# A nanobody against a DjlA N-terminal domain-containing protein

The binder covered a largely helical surface of mixed hydrophobic and charged residues, together with an adjoining loop that carries two prolines and a phenylalanine. This surface belongs to the target, a co-chaperone DjlA N-terminal domain-containing protein from Rhodothermales. All structures and outcomes described here were predicted computationally, and none was tested experimentally.

Target sequence: MIERDFLLRQVHQLAQVLAAVIGRRGEGDHVEAEEALAEGLQSTLGVRLDRLRAMSRPEVTALVSEDGAVSAEKAVALADVLSEDAEAEGRVRARWLYEAALAVGGPVPFDVQARLDALPEG

Starting nanobody (VHH) sequence: QVQLQESGGGLVQPGGSLRLSCIASGRTSDINTMGWFRQVPGKERTFVSGIRLSVGRTYYVNSVKGRFTISRDRAKNTVYLQMNSLKPEDTAVYYCAASTFYDYYTYWGQGTQVTVSS

Modelled complex:
Amino acid sequence: MIERDFLLRQVHQLAQVLAAVIGRRGEGDHVEAEEALAEGLQSTLGVRLDRLRAMSRPEVTALVSEDGAVSAEKAVALADVLSEDAEAEGRVRARWLYEAALAVGGPVPFDVQARLDALPEG
Amino acid sequence: QVQLQESGGGLVQPGGSLRLSCIASGRTSDINTMGWFRQVPGKERTFVSGIRLSVGRTYYVNSVKGRFTISRDRAKNTVYLQMNSLKPEDTAVYYCAASTFYDYYTYWGQGTQVTVSS
């Protein structure tokens, strides 16, 4: 079993990726926001952004699973990051990850359903 | 480890405005999101609005979009809910909520009554 310290470090790293993406986009630096997203995912999860955008629902769910069970913390953290993807494909995966976190039935941030509902169509 | 204190409730006529405040104390660096729920007697608490503190993203239930605005003052560890164009169906006890990064445990305030009545 992976130690909780390792899980929490990954969750915090994903939160830092999110902050970097939002910061760059807020400055109007859309290319740099894309780069921050791609670099952050590679550094944290070892996954290229273009691969992640192409993953099936089971594949992306496996990225956030521990011993075959979805980690709600990791699913929400990755969904938050992908919700800021300028490409619809990233946001589709964010939708799937929020849904997976909610389906676990364990604790999630109280506004995760609202985050899911706020995702743009397509 | 997180304490929440609401203020700003009251009685107002339809179409009026109120501003709710919620100050957080204790281990505030652990807070992922803060927000507001409301509860009518005999029913469960329902989500009204939330704000992710580190990034400022805001969320609203559809029935309050365009009428309510959530905001934060990070220096004061405070969130606000500006409620405009109030309707009788907004009458409820409003609770401040905070969710943490580590276990997503929700901390609650004591509640503040909002009554919209002619």

Numbering is sequential along each chain and follows no antibody scheme. Target residues are marked as such, and all others belong to the binder. Each variant was compared with its parent, the best design up to that point.

## CDR1 and CDR3 at the target loop

The mutation T33->N replaced a CDR1 threonine that lay against target F110 and D111 and hydrogen-bonded to the latter. Relative to the parent, it seemed to leave predicted complex formation essentially unaffected, and it was not kept. N33 retained the hydrogen bond and the contact with target F110, so the two small polar residues probably served the same role in this setting.

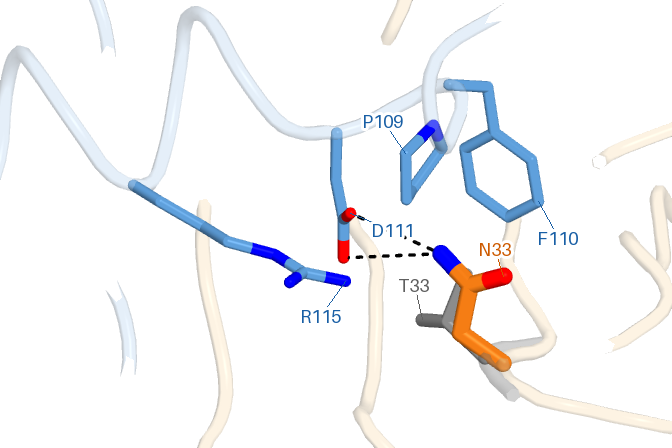
T33->N is shown near target F110, D111 and R115, with the old side chain in gray, the new one in orange and target residues in blue. Only one of the repeated predictions is pictured each time, with dashes for its possible hydrogen bonds; only those that persist from model to model count as bonds in the text.

N32->W + A97->L changed a CDR1 asparagine hydrogen-bonded to target R115 and a CDR3 alanine resting on target F110. The predicted outcome for engagement of the target was a large loss. The binder could no longer be placed with confidence. Either larger side chain may have crowded the interface, but their effects were not separated.

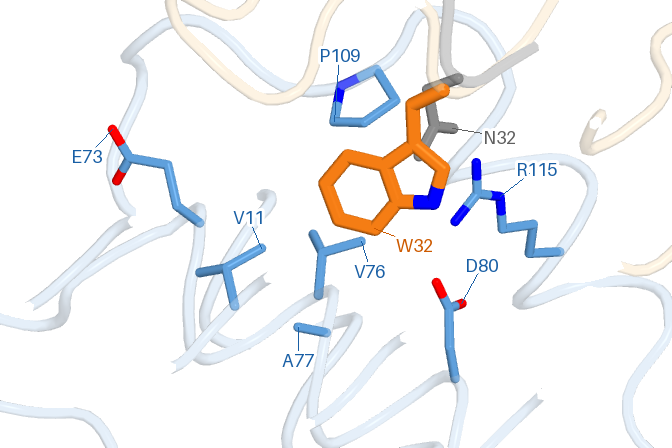
N32->W is shown among target residues including V76, D80, P109 and R115.

S99->G removed a CDR3 side chain that also lay against target F110. In this variant, computed affinity decreased sharply relative to the parent. No reliable binding geometry emerged, possibly because glycine both gave up packing against the ring and made CDR3 more flexible.

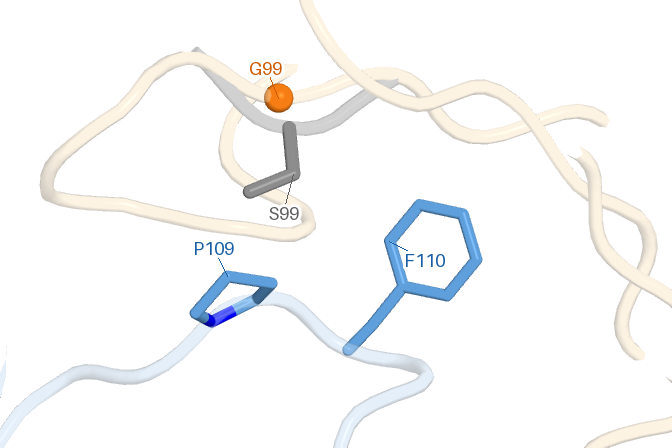
S99->G is shown near target P109 and F110, with the variant laid onto the parent's pose.

## CDR3 and CDR2 on the helical face

Y102->A shortened a CDR3 tyrosine that contacted target L8 and H12 and made a backbone hydrogen bond to target R4. The variant was predicted to bind about as tightly as the parent and was not adopted. A102 only grazed target L8, which suggested that the tyrosine's contacts had contributed little.

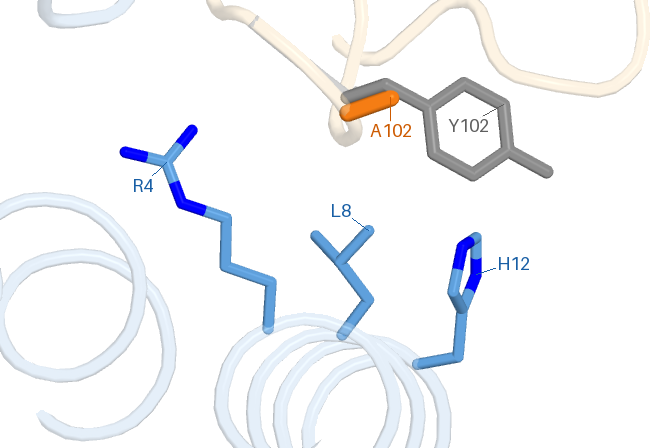
Y102->A is shown with target R4, L8 and H12.

Y59->G removed a CDR2 ring that lay across target A114, R115 and A118. With this mutation, the expected affinity stayed about where it was, and the parent was retained. G59 made no persistent contact with the target, so the ring appeared dispensable in this design.

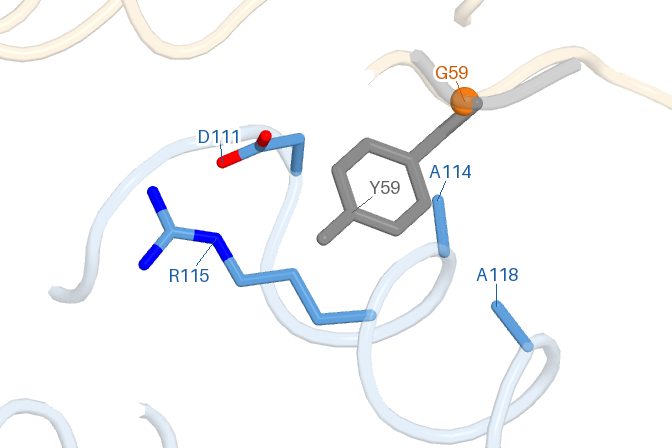
Y59->G is shown beside target A114, R115 and A118.

R52->I + V55->A altered two CDR2 residues. R52 had formed a salt bridge with target D80 while lying against the like-charged target R115, and V55 had touched target L18, A19 and I22. Relative to the parent, the pair seemed to favor complex formation in the prediction, and this variant became the new parent.

I52 packed against target L18 and R115, while A55 still reached target L18 and A19. Elsewhere, R57 gained hydrogen bonds to target S83 and the backbone of target D80, and F101 met target A15. Relief of charge repulsion may have outweighed the lost salt bridge, although neither mutation was tested alone.

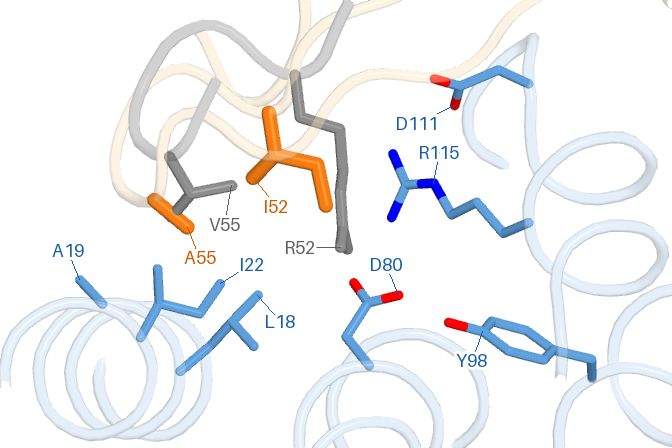
R52->I + V55->A is shown with target residues including L18, A19, I22, D80 and R115.

## Contacts across the loop and helices

T33->V + Y104->S replaced the threonine, which now touched target F110 and hydrogen-bonded to target R115, and a CDR3 tyrosine spanning target E73, P107, V108 and P109. The modelled result for target engagement was a large loss. V33 still met target F110, but its side chain could not hydrogen-bond. S104 bonded to the backbone of target P107 but no longer reached target E73 or P109, and A55 lost contact with target A19. The missing polar group at 33, the missing ring at 104, or both could have been responsible.

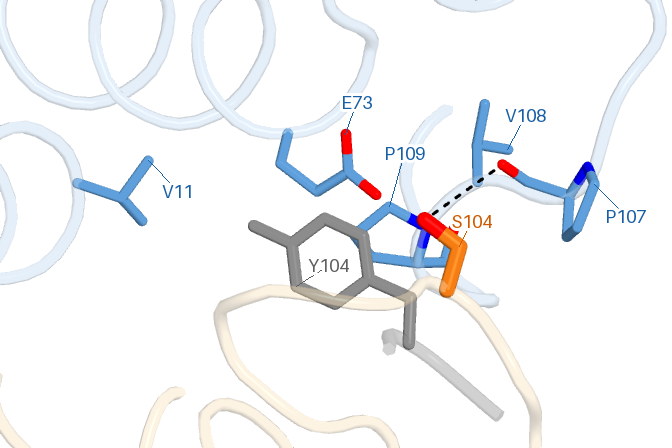
Y104->S is shown with target E73, P107, V108 and P109.

Y102->P replaced a tyrosine that, in this parent, touched target L8 and made the backbone hydrogen bond to target R4. Predicted affinity roughly matched that of the parent, which was retained. P102 kept the contact with target L8 but not the hydrogen bond, and F101 lost contact with target A15. Neither interaction appeared essential.

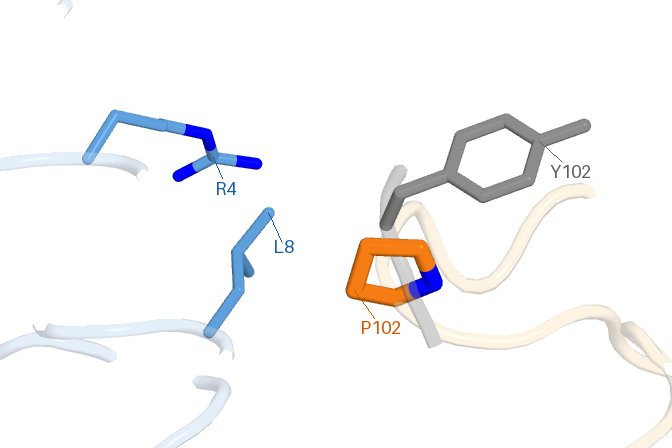
Y102->P is shown next to target R4 and L8.

T33->N was then tried in the parent carrying I52 and A55, where T33 touched target F110 and hydrogen-bonded to target R115. This variant was predicted to bind more tightly than the parent and replaced it. N33 stayed against target F110 and hydrogen-bonded to target D111. The mutation's earlier neutrality suggested a dependence on context: here it restored a bond that threonine had made in the starting design but had since lost.

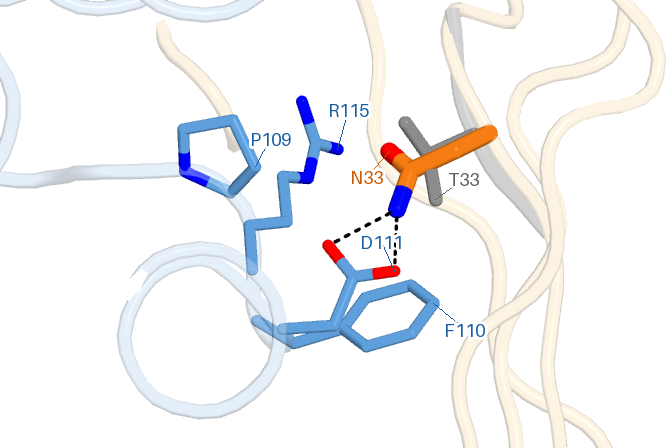
T33->N is shown with target P109, F110, D111 and R115.

A55->V + D103->S changed an alanine in contact with target L18 and a CDR3 aspartate that only brushed target R4. With these mutations, computed affinity fell steeply. V55 regained target A19 and I22, but I52 lost target L18, and S103 had no lasting contact. Valine may have displaced its CDR2 neighbor, or the aspartate may have mattered through its charge or its effect on loop shape.

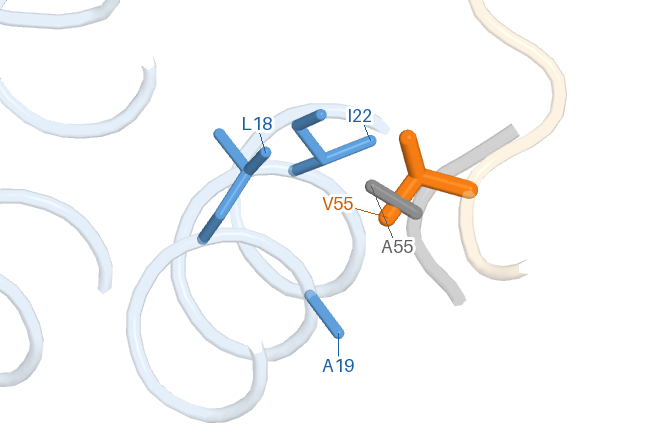
A55->V is shown against target L18, A19 and I22.

N32->Y + F101->Y replaced an asparagine in marginal contact with target P109 and R115 and a CDR3 phenylalanine resting on target V11 and H12. Relative to the parent, the pair seemed to disfavor predicted complex formation. Y32 hydrogen-bonded to target D80 and R115 and lay against target P109, while Y101 kept the phenylalanine's partners. These contacts did not explain the decline.

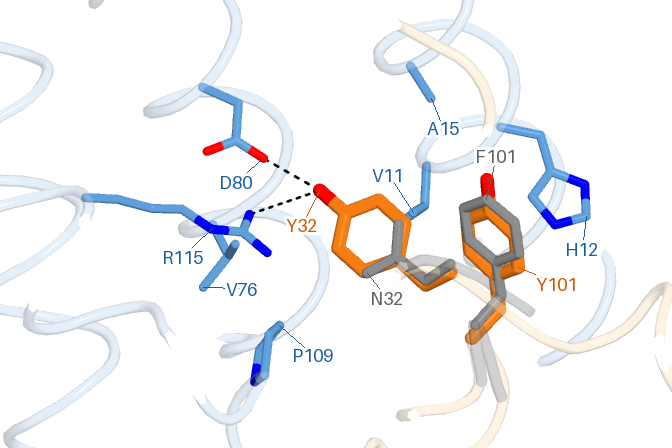
N32->Y + F101->Y is shown with target residues including V11, H12, D80, P109 and R115.

## The surroundings of target P109 and F110

S99->A removed the hydroxyl from the serine lying against target F110. The predicted outcome for engagement was an improvement, and the mutation was carried forward. A99 kept that contact, and N33 gained a hydrogen bond to target R115. Taken with the glycine result, this suggested that the position benefited from a side-chain carbon, and that a nonpolar methyl suited the aromatic ring better than serine did.

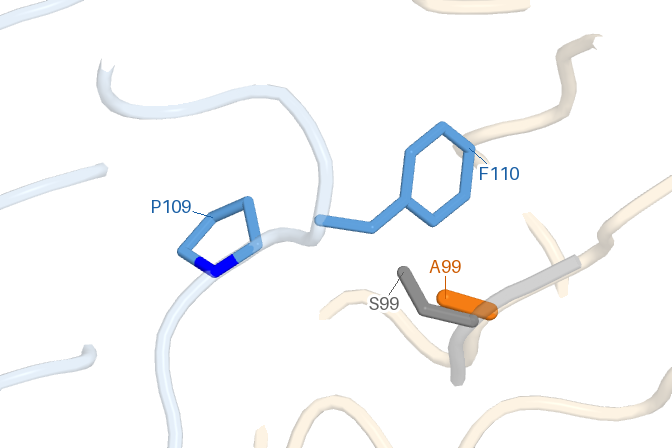
S99->A is shown beside target P109 and F110.

D103->L replaced the aspartate, now in glancing contact with target R4, E73 and P107. The variant's modelled affinity decreased greatly relative to the parent. L103 settled against target A72, E73 and V76, and Y105 gained a hydrogen bond to target D111. However, N33 lost its bond to that residue, and both F37 and A97 lost target F110. The new hydrophobic contact appeared to shift the binder away from more valuable interactions at the loop.

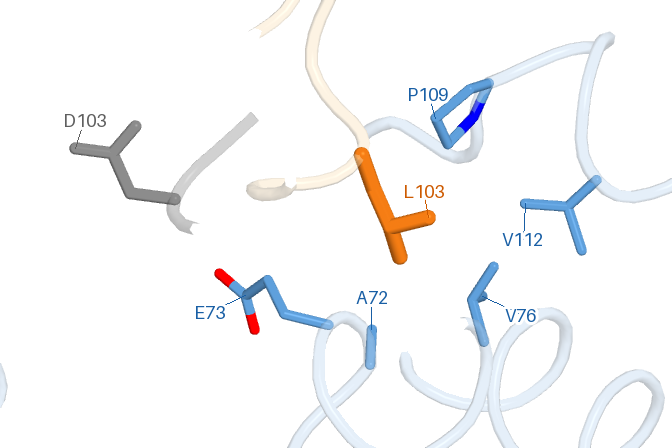
D103->L is shown near target A72, E73 and V76, with the parent laid onto the variant's pose.

G50->L added a side chain at a CDR2 glycine that only just reached target F110 and D111. The variant was predicted to bind far less tightly than the parent. Its position on the target was uncertain, plausibly because leucine had no room beside the loop.

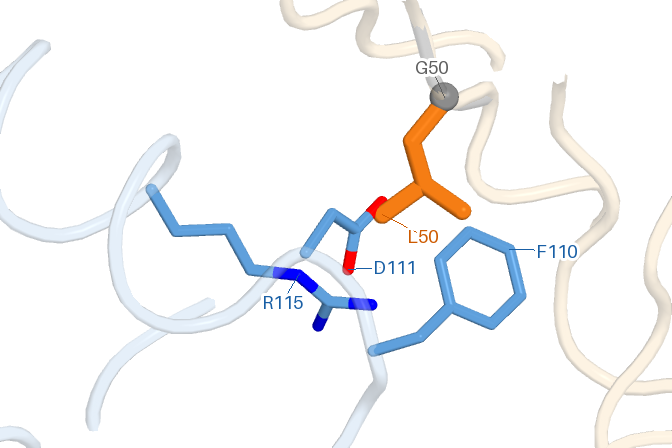
G50->L is shown near target F110, D111 and R115, with the variant laid onto the parent's pose.

G35->I + Y59->E changed a CDR1 glycine grazing target F110 and the tyrosine covering target A114, R115 and A118. With this pair, expected affinity fell sharply, and no dependable model of the complex was obtained. Since Y59 had been dispensable earlier, crowding by I35 was a plausible cause, but an effect of the new charge at 59 could not be excluded.

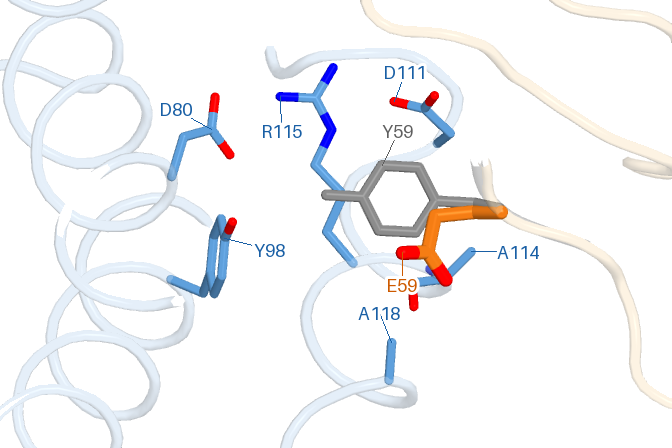
Y59->E is shown near target A114, R115 and A118, with the variant laid onto the parent's pose.

## The N-terminal helix and target R115

Y102->V exchanged the tyrosine contacting target L8 for a smaller, branched residue. It seemed to leave computed complex formation about the same, and the parent was kept. V102 touched target L8 and E73. Like alanine and proline before it, valine pointed to a permissive position.

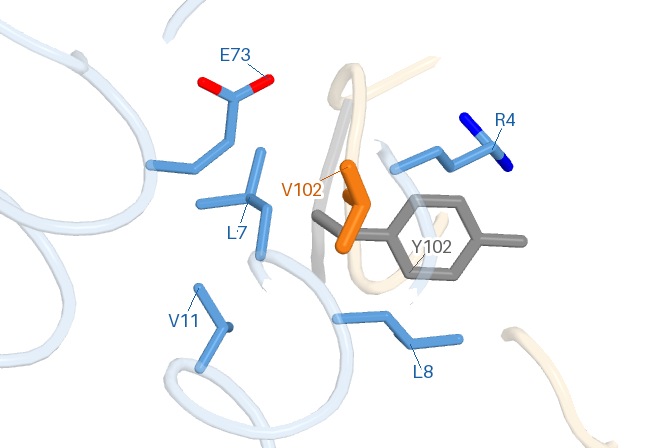
Y102->V is shown with target residues including R4, L8 and E73.

I52->Y introduced an aromatic ring where isoleucine lay against target R115. The predicted effect on engagement was a large loss. The binder had no well-defined placement, perhaps because the rigid ring did not fit between target L18 and R115.

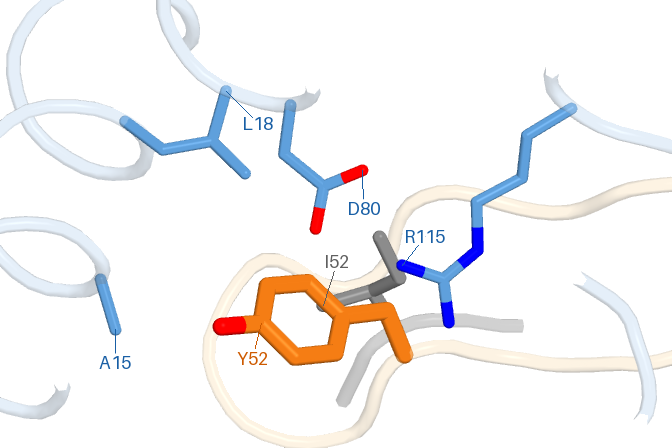
I52->Y is shown among target A15, L18, D80 and R115.

I52->M + F101->E replaced the same isoleucine and the phenylalanine on target V11 and H12. Computed affinity decreased steeply relative to the parent. M52 contacted target L18, D80 and R115, whereas E101 made no stable contact and A55 lost target A19. Exchanging a hydrophobic ring for a charge was a likely cost, although methionine may also have contributed.

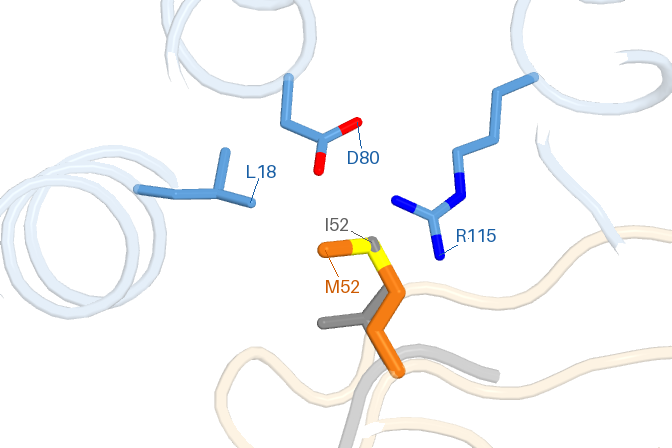
I52->M is shown with target L18, D80 and R115.

## The interface as a whole

The best design carried T33->N + R52->I + V55->A + S99->A. It was predicted to bind far better than the starting nanobody, with a confidently modelled interface.

Final sequence: QVQLQESGGGLVQPGGSLRLSCIASGRTSDINNMGWFRQVPGKERTFVSGIILSAGRTYYVNSVKGRFTISRDRAKNTVYLQMNSLKPEDTAVYYCAAATFYDYYTYWGQGTQVTVSS

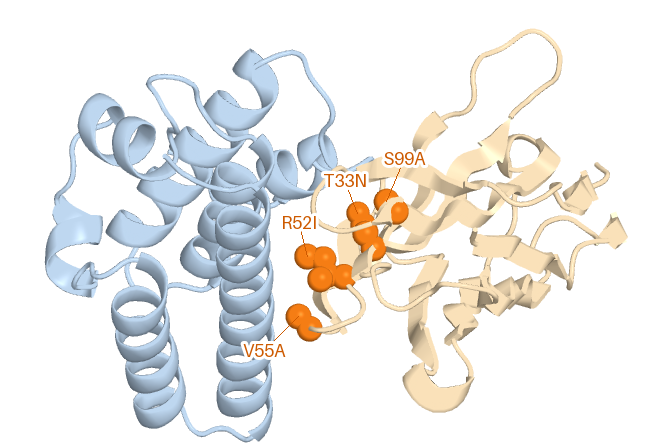
The final complex is shown with the target in pale blue, the binder in pale orange and the side chains that differ from the start as orange spheres.

The predictions favored a close fit around target F110, formed by the framework aromatics F37 and F47, alanines at 97 and 99, and an asparagine at 33 that also hydrogen-bonded to target D111 and R115. On the helices, they favored the pairing of an uncharged, aliphatic I52 with a small A55, alongside a salt bridge from R57 to target E84. They also supported keeping the rings of F101, on target V11 and H12, and Y104, along target P107 to P109, although that evidence came from double mutations. Position 102 tolerated varied side chains, and position 59 tolerated glycine in the starting design.

The predictions disfavored glycine at 99, leucine at 50 or 103, and tyrosine at 52. Larger residues at 32, 35, 55 and 97 were also suspect, though each was tried only with a second mutation. Overall, predicted binding benefited from modest side chains that preserved the fit around the target loop, and added contacts alone were a poor guide to improvement.